# Side-chain swaps in an antibody Fv against a bacterial DNA polymerase beta domain protein

Target, a bacterial DNA polymerase beta domain protein region: MAERKSTNKLSATKAKQDSLETMLQSLKESLPELQARYGVKSLGIFSSYVHGQQKKGSDLDLLVEFNEQAPVTLVGFVRLERELGKVVGRKVDLVERDTLKPVIGKRILEELIPV

Starting Fv, numbered sequentially along each chain: VH: QVQLVQSGAEVKKPGSSVKVSCKASGGSIRDYILSWVRQAPGQGLEWMGWIVGENGKTNYAQKFQGRVIITADESSNTAYMELNSLKSEDTAVYYCAKVRYDLASDSYDSDDDALDIWGQGTMVTVSS VL: DIVLTQTPLSLPVSLGDQASISCRSSQSLVNNNGNTYLHWYLQKPGQSPKLLIYKVSNRYSGVPDRFSGSGSGTDFTLKISRVEAEDLGVYFCSQALYYPSQTFGAGTKLELK

All structures and outcomes here were predicted computationally, and none was tested in the laboratory.

## Round 1

Swapping heavy Asp113 to Tyr in CDR-H3 left predicted binding essentially unchanged. The aspartate had only grazed target Thr73 and Val75, whereas the ring packed against both and hydrogen-bonded to Thr73. Lost packing elsewhere, including on target Arg79 and Arg82, may have offset this. The starting design remained the template.

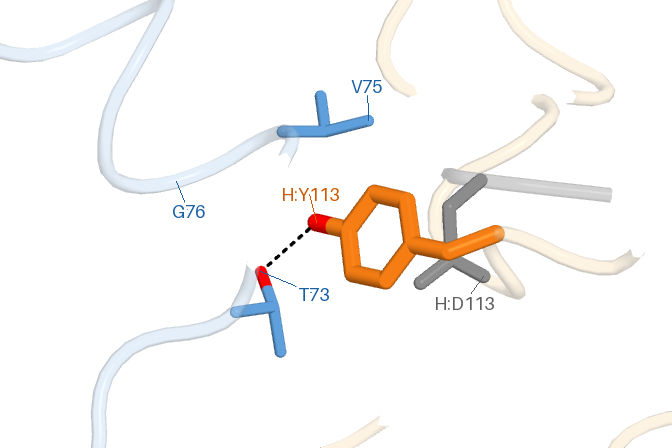
Heavy Asp113 to Tyr near target Thr73, Val75 and Gly76, with the old side chain gray, the new one orange and target residues blue. The close-ups each come from a single predicted structure, whose polar contacts are dashed; a bond that most other predictions lack is treated as absent in the text.

## Round 2

Heavy Asp111 to Asn, Asp112 to Gly and Asp113 to Gly, together with light Leu97 to Ile, ranked far lower. The isoleucine kept the backbone hydrogen bond to target Thr73 and added packing on Pro71. The aspartates had made only glancing contacts, but heavy Asp106 now lost its salt bridges to target Arg79 and Arg82. Removing three charges and adding two flexible glycines may have unsettled CDR-H3, although no swap was isolated.

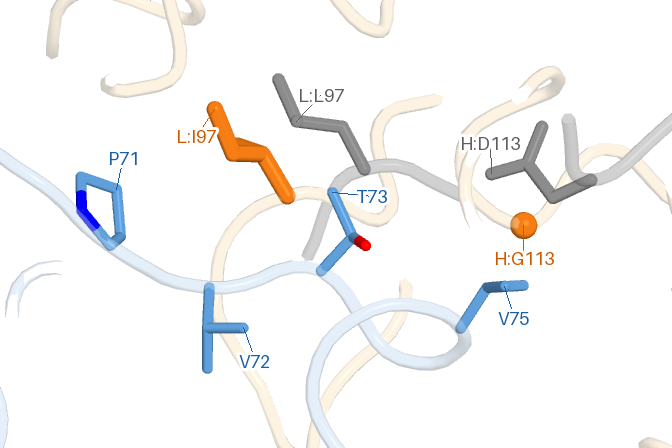
Light Leu97 to Ile and heavy Asp113 to Gly, with target Pro71, Val72, Thr73 and Val75.

## Round 3

Heavy Glu54 to Asn in CDR-H2 ranked level with the template. The neutral, shorter side chain gave up a salt bridge to target Arg82 and found no steady replacement, suggesting that this ion pair was dispensable.

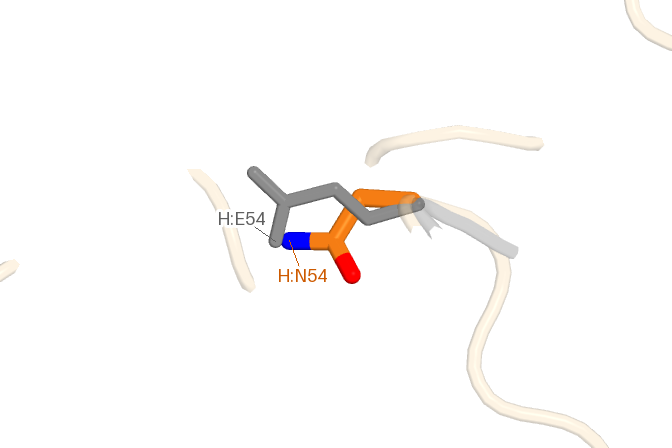
Heavy Glu54 to Asn, with the old binder overlaid on the new pose and no target residue near enough to draw.

## Round 4

The predicted effect of heavy Tyr108 to Glu in CDR-H3 was positive, and this design became the template. The tyrosine had packed on target Arg37, while the glutamate formed a salt bridge with target Arg79. A flexible polar side chain plausibly suited this arginine-rich surface better than a ring. Light Leu97 also gained a backbone hydrogen bond to target Val72, though heavy Asp106 lost its bridge to Arg82.

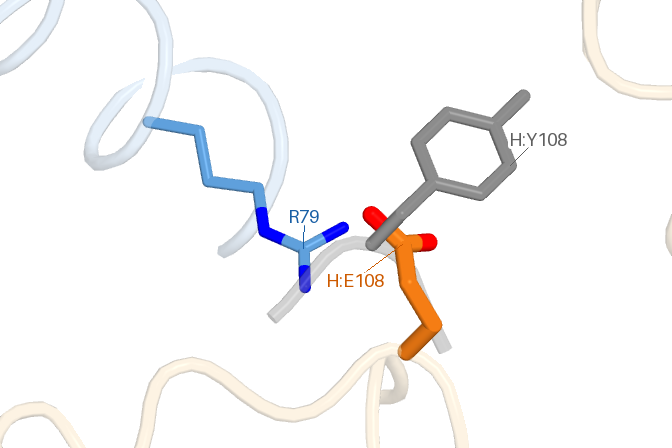
Heavy Tyr108 to Glu beside target Arg79, with the old binder overlaid on the new pose.

## Round 5

Heavy Leu115 to Phe made no appreciable difference to the ranking and was not kept. Neither hydrophobic side chain made steady contact with the target from this CDR-H3 position.

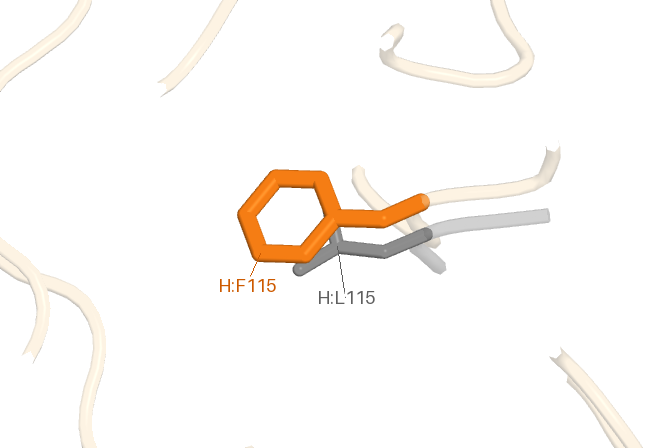
Heavy Leu115 to Phe, with no target residue near enough to draw.

## Round 6

With heavy Ser107 to Lys in CDR-H3, predicted binding stayed about the same. The serine had brushed target Arg79, while the lysine had no lasting contact. The bridge from neighbouring heavy Glu108 to Arg79 also disappeared, at no evident cost.

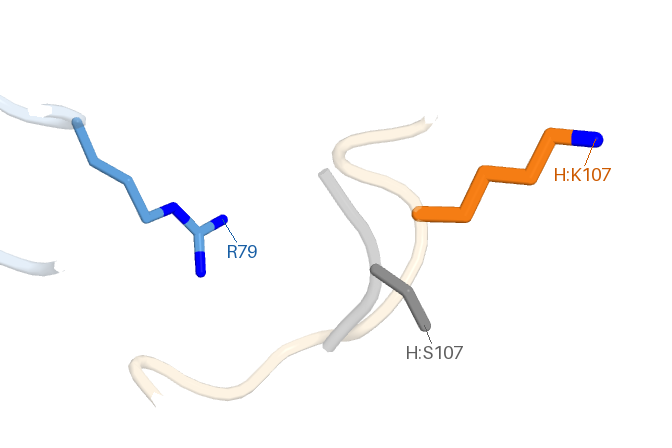
Heavy Ser107 to Lys near target Arg79.

## Round 7

The predicted effect of heavy Ser107 to Arg was neutral. Like lysine, arginine lost the faint contact with target Arg79, consistent with a positive side chain finding no partner there. The round 4 template stood.

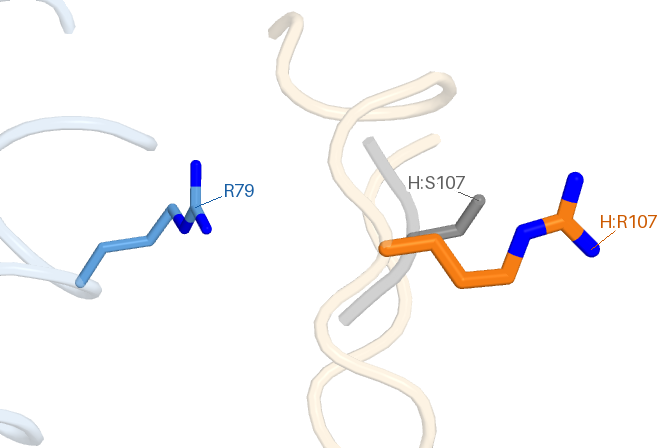
Heavy Ser107 to Arg near target Arg79.

## Round 8

Combining heavy Leu103 to Phe with light Asn32 to Arg, Tyr37 to Trp and Tyr98 to Leu reduced predicted binding. In CDR-L1, the arginine extended the asparagine's packing on target Ala70 to Tyr38 and Gly39, and hydrogen-bonded to the Ala36 backbone. Light positions 37 and 98 still packed on target Thr73 and Pro71, respectively.

However, heavy Phe103 lacked the leucine's backbone hydrogen bond to target Arg82. The heavy Glu108 salt bridge and the light Leu97 bond to target Val72 also went. These losses may have outweighed the arginine's gains, but the four swaps could not be separated.

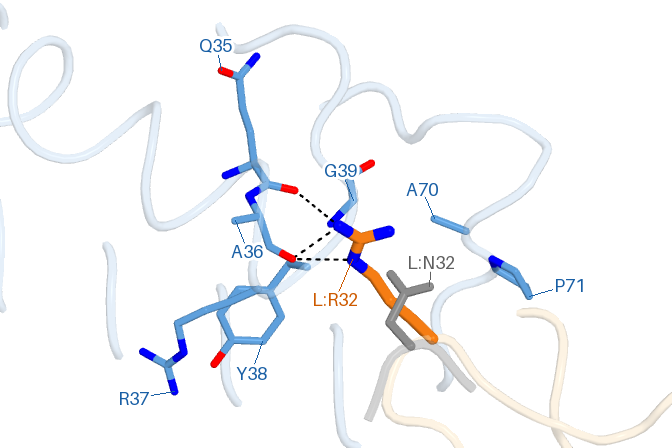
Light Asn32 to Arg among target Ala36, Tyr38, Gly39 and Ala70.

## Round 9

A design carrying heavy Arg100 to Gly, Ser110 to Asp and Leu115 to Phe, plus light Asn32 to Ile, ranked higher and became the template. The three heavy positions had no steady target contact before or after, and the isoleucine packed on target Ala70 as the asparagine had.

The gains appeared nearby: heavy Glu108 packed on target Arg79, and heavy Asp113 packed on target Val75 and hydrogen-bonded to its backbone. Heavy Asn55, meanwhile, lost a hydrogen bond to target Glu81. A reshaped, more acidic CDR-H3 may have fitted the basic surface better. No single swap could be credited, and Phe115 alone had been neutral.

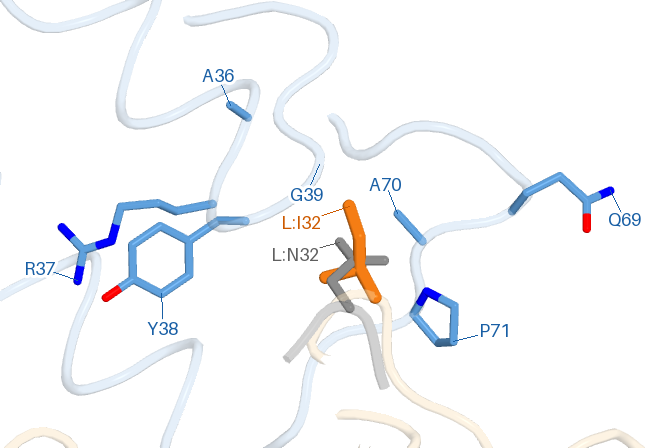
Light Asn32 to Ile near target Tyr38, Gly39, Ala70 and Pro71.

## Round 10

Heavy Ser105 to Thr left the ranking about where it was. This CDR-H3 position had no steady target contact with or without the extra methyl group.

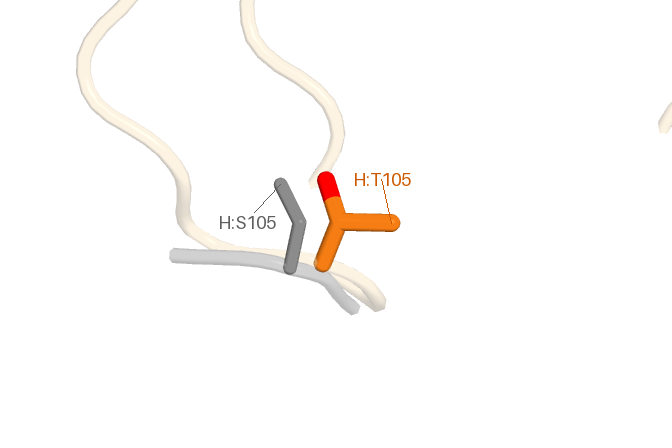
Heavy Ser105 to Thr, with no target residue near enough to draw.

## Round 11

Predicted binding was effectively unchanged by heavy Glu108 to Gln. In this template, the glutamate formed a salt bridge with target Arg37 and met Arg79 through packing and a backbone hydrogen bond. Glutamine retained only the packing, suggesting that the charge was not essential. Glu108 was carried forward.

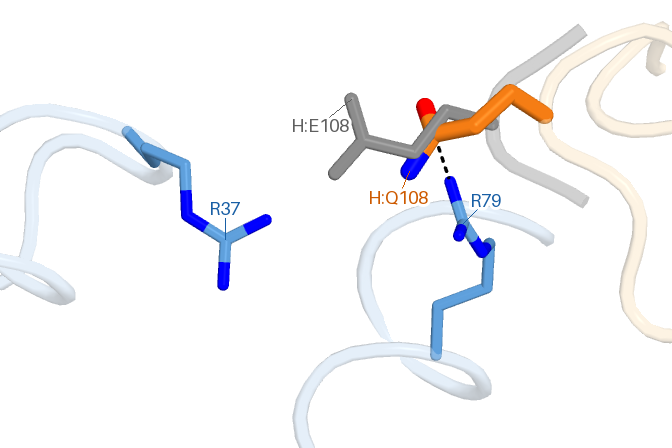
Heavy Glu108 to Gln with target Arg37 and Arg79.

## Round 12

Heavy Lys57 to Tyr, Leu103 to Gln and Glu108 to Tyr, with light Ala96 to His, had a strongly negative predicted effect. The CDR-H2 lysine had formed salt bridges with target Glu81 and Asp93 and a hydrogen bond to the Leu94 backbone. Its uncharged replacement merely skimmed Asp93.

Heavy Gln103 kept the backbone bond to target Arg82 but packed on Val78 instead, and heavy Tyr108 kept only packing on target Arg79. Light position 96 remained peripheral. Losing the lysine's network was a plausible main cause, though it was not tested alone.

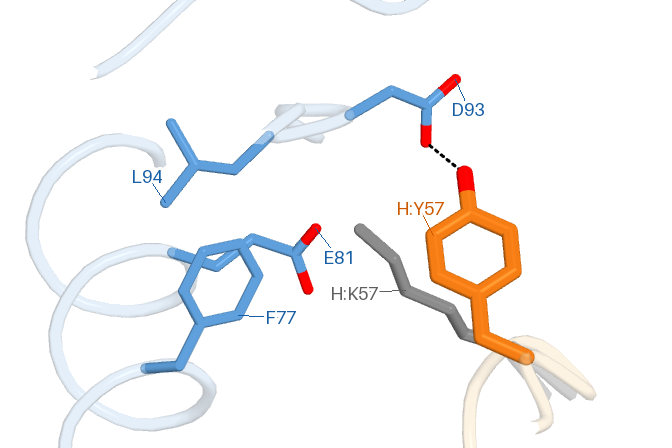
Heavy Lys57 to Tyr facing target Phe77, Glu81, Asp93 and Leu94.

## Round 13

Light Tyr99 to His in CDR-L3 ranked alongside the template and was not adopted. Histidine preserved the backbone hydrogen bond to target Val72 and packing on Val72, Leu74 and Phe77. It added packing on Thr73 and exchanged packing on Glu96 for a hydrogen bond. Either ring apparently covered this hydrophobic patch adequately.

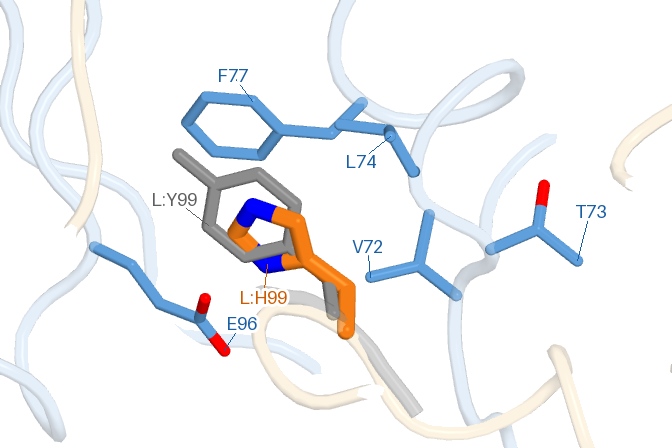
Light Tyr99 to His against target Val72, Leu74, Phe77 and Glu96.

## Round 14

For light Leu97 to Lys in CDR-L3, the predicted effect was negligible. Lysine still packed on target Pro71, presumably through its aliphatic stem, but lost the backbone hydrogen bond to Thr73. Light Tyr98 and Tyr99 also lost some packing, and the contacts did not explain why this was tolerated.

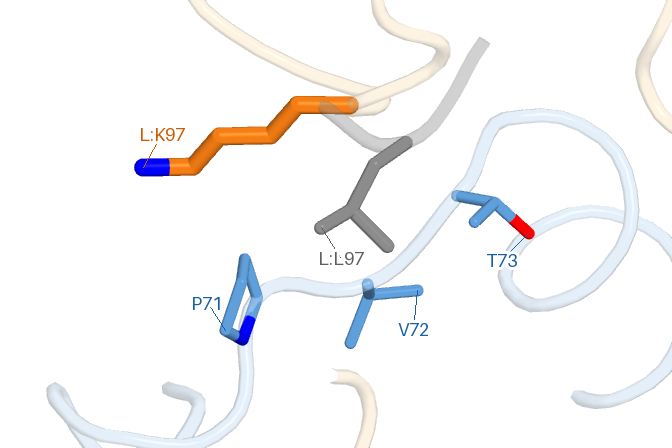
Light Leu97 to Lys beside target Pro71, Val72 and Thr73.

## Round 15

Predicted binding fell sharply with heavy Ile33 to Trp and Val52 to Thr, plus light Leu97 to Arg and Tyr99 to Asp. The variant could not be placed reliably on the target, so its contacts were unknown. In the template, heavy Ile33 packed on target Leu74 and Val78, heavy Val52 grazed Val78, and the two light residues lay along target Pro71 to Leu74. Tryptophan may have crowded this patch, while aspartate would have put a negative charge by target Phe77 and Glu96.

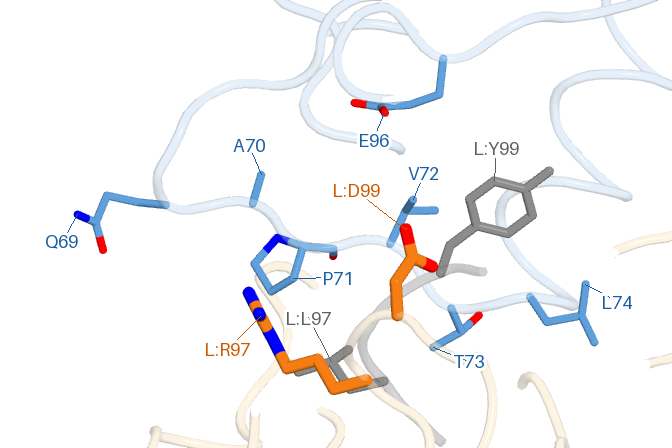
Light Tyr99 to Asp and Leu97 to Arg, overlaid on the earlier design's pose, with target Pro71 to Leu74 and Glu96.

## Round 16

Light Pro100 to Asn in CDR-L3 improved predicted binding and gave a new template. Proline had made no steady contact, and asparagine only lightly touched target Glu96 and Thr99. Neighbouring light Tyr99 gained a hydrogen bond to target Glu96 while losing packing on Val72. Heavy Trp50 gained packing on target Val78, and heavy Glu108 lost its packing on Arg79. Releasing proline's backbone constraint may have let the loop settle more favorably.

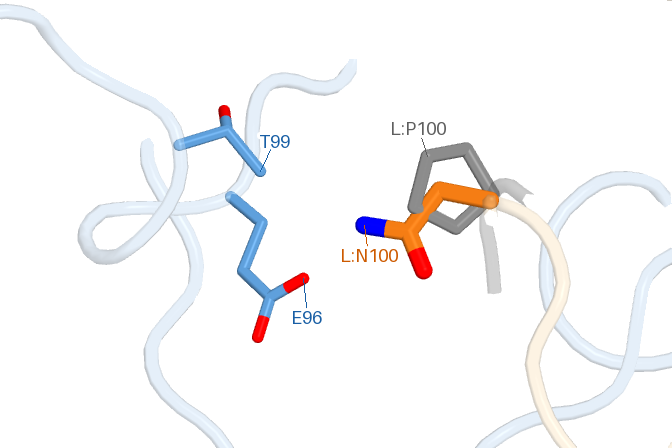
Light Pro100 to Asn near target Glu96 and Thr99.

## The best design and what the predictions favor

The round 16 design ranked highest, far above the start, and its modelled interface was confident. It carried heavy Gly100, Glu108, Asp110 and Phe115, and light Ile32 and Asn100.

Final sequence: VH: QVQLVQSGAEVKKPGSSVKVSCKASGGSIRDYILSWVRQAPGQGLEWMGWIVGENGKTNYAQKFQGRVIITADESSNTAYMELNSLKSEDTAVYYCAKVGYDLASDSEDDDDDAFDIWGQGTMVTVSS VL: DIVLTQTPLSLPVSLGDQASISCRSSQSLVNINGNTYLHWYLQKPGQSPKLLIYKVSNRYSGVPDRFSGSGSGTDFTLKISRVEAEDLGVYFCSQALYYNSQTFGAGTKLELK

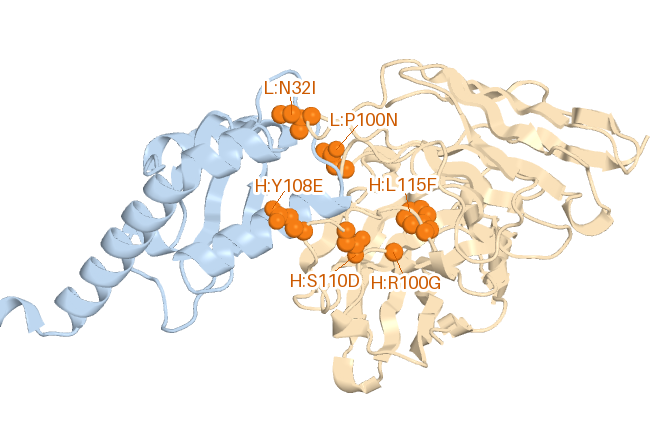
The final complex, with the target pale blue, the binder pale orange and side chains that differ from the start as orange spheres.

The predictions favored hydrophobic cover for target Leu74, Val75, Phe77 and Val78, supplied by heavy Ile33, Trp50, Val52 and Tyr101 and a ring at light 99. Light Leu97 and Tyr99 paired their backbones with target Thr73 and Val72, helped apparently by asparagine rather than proline at light 100.

On either side, the favored designs kept positive heavy Lys57 against target Glu81 and Asp93, and an acidic CDR-H3 near target Arg79 and Arg82. Heavy 103, 107 and 110 reached those arginines through backbone hydrogen bonds, and heavy 108 accepted glutamate or glutamine. Individual salt bridges from heavy 54 and 108 appeared expendable.

On evidence from combined swaps only, the predictions argued against replacing heavy Lys57, stripping the aspartates at heavy 111 to 113, or introducing excess bulk and negative charge at the hydrophobic patch.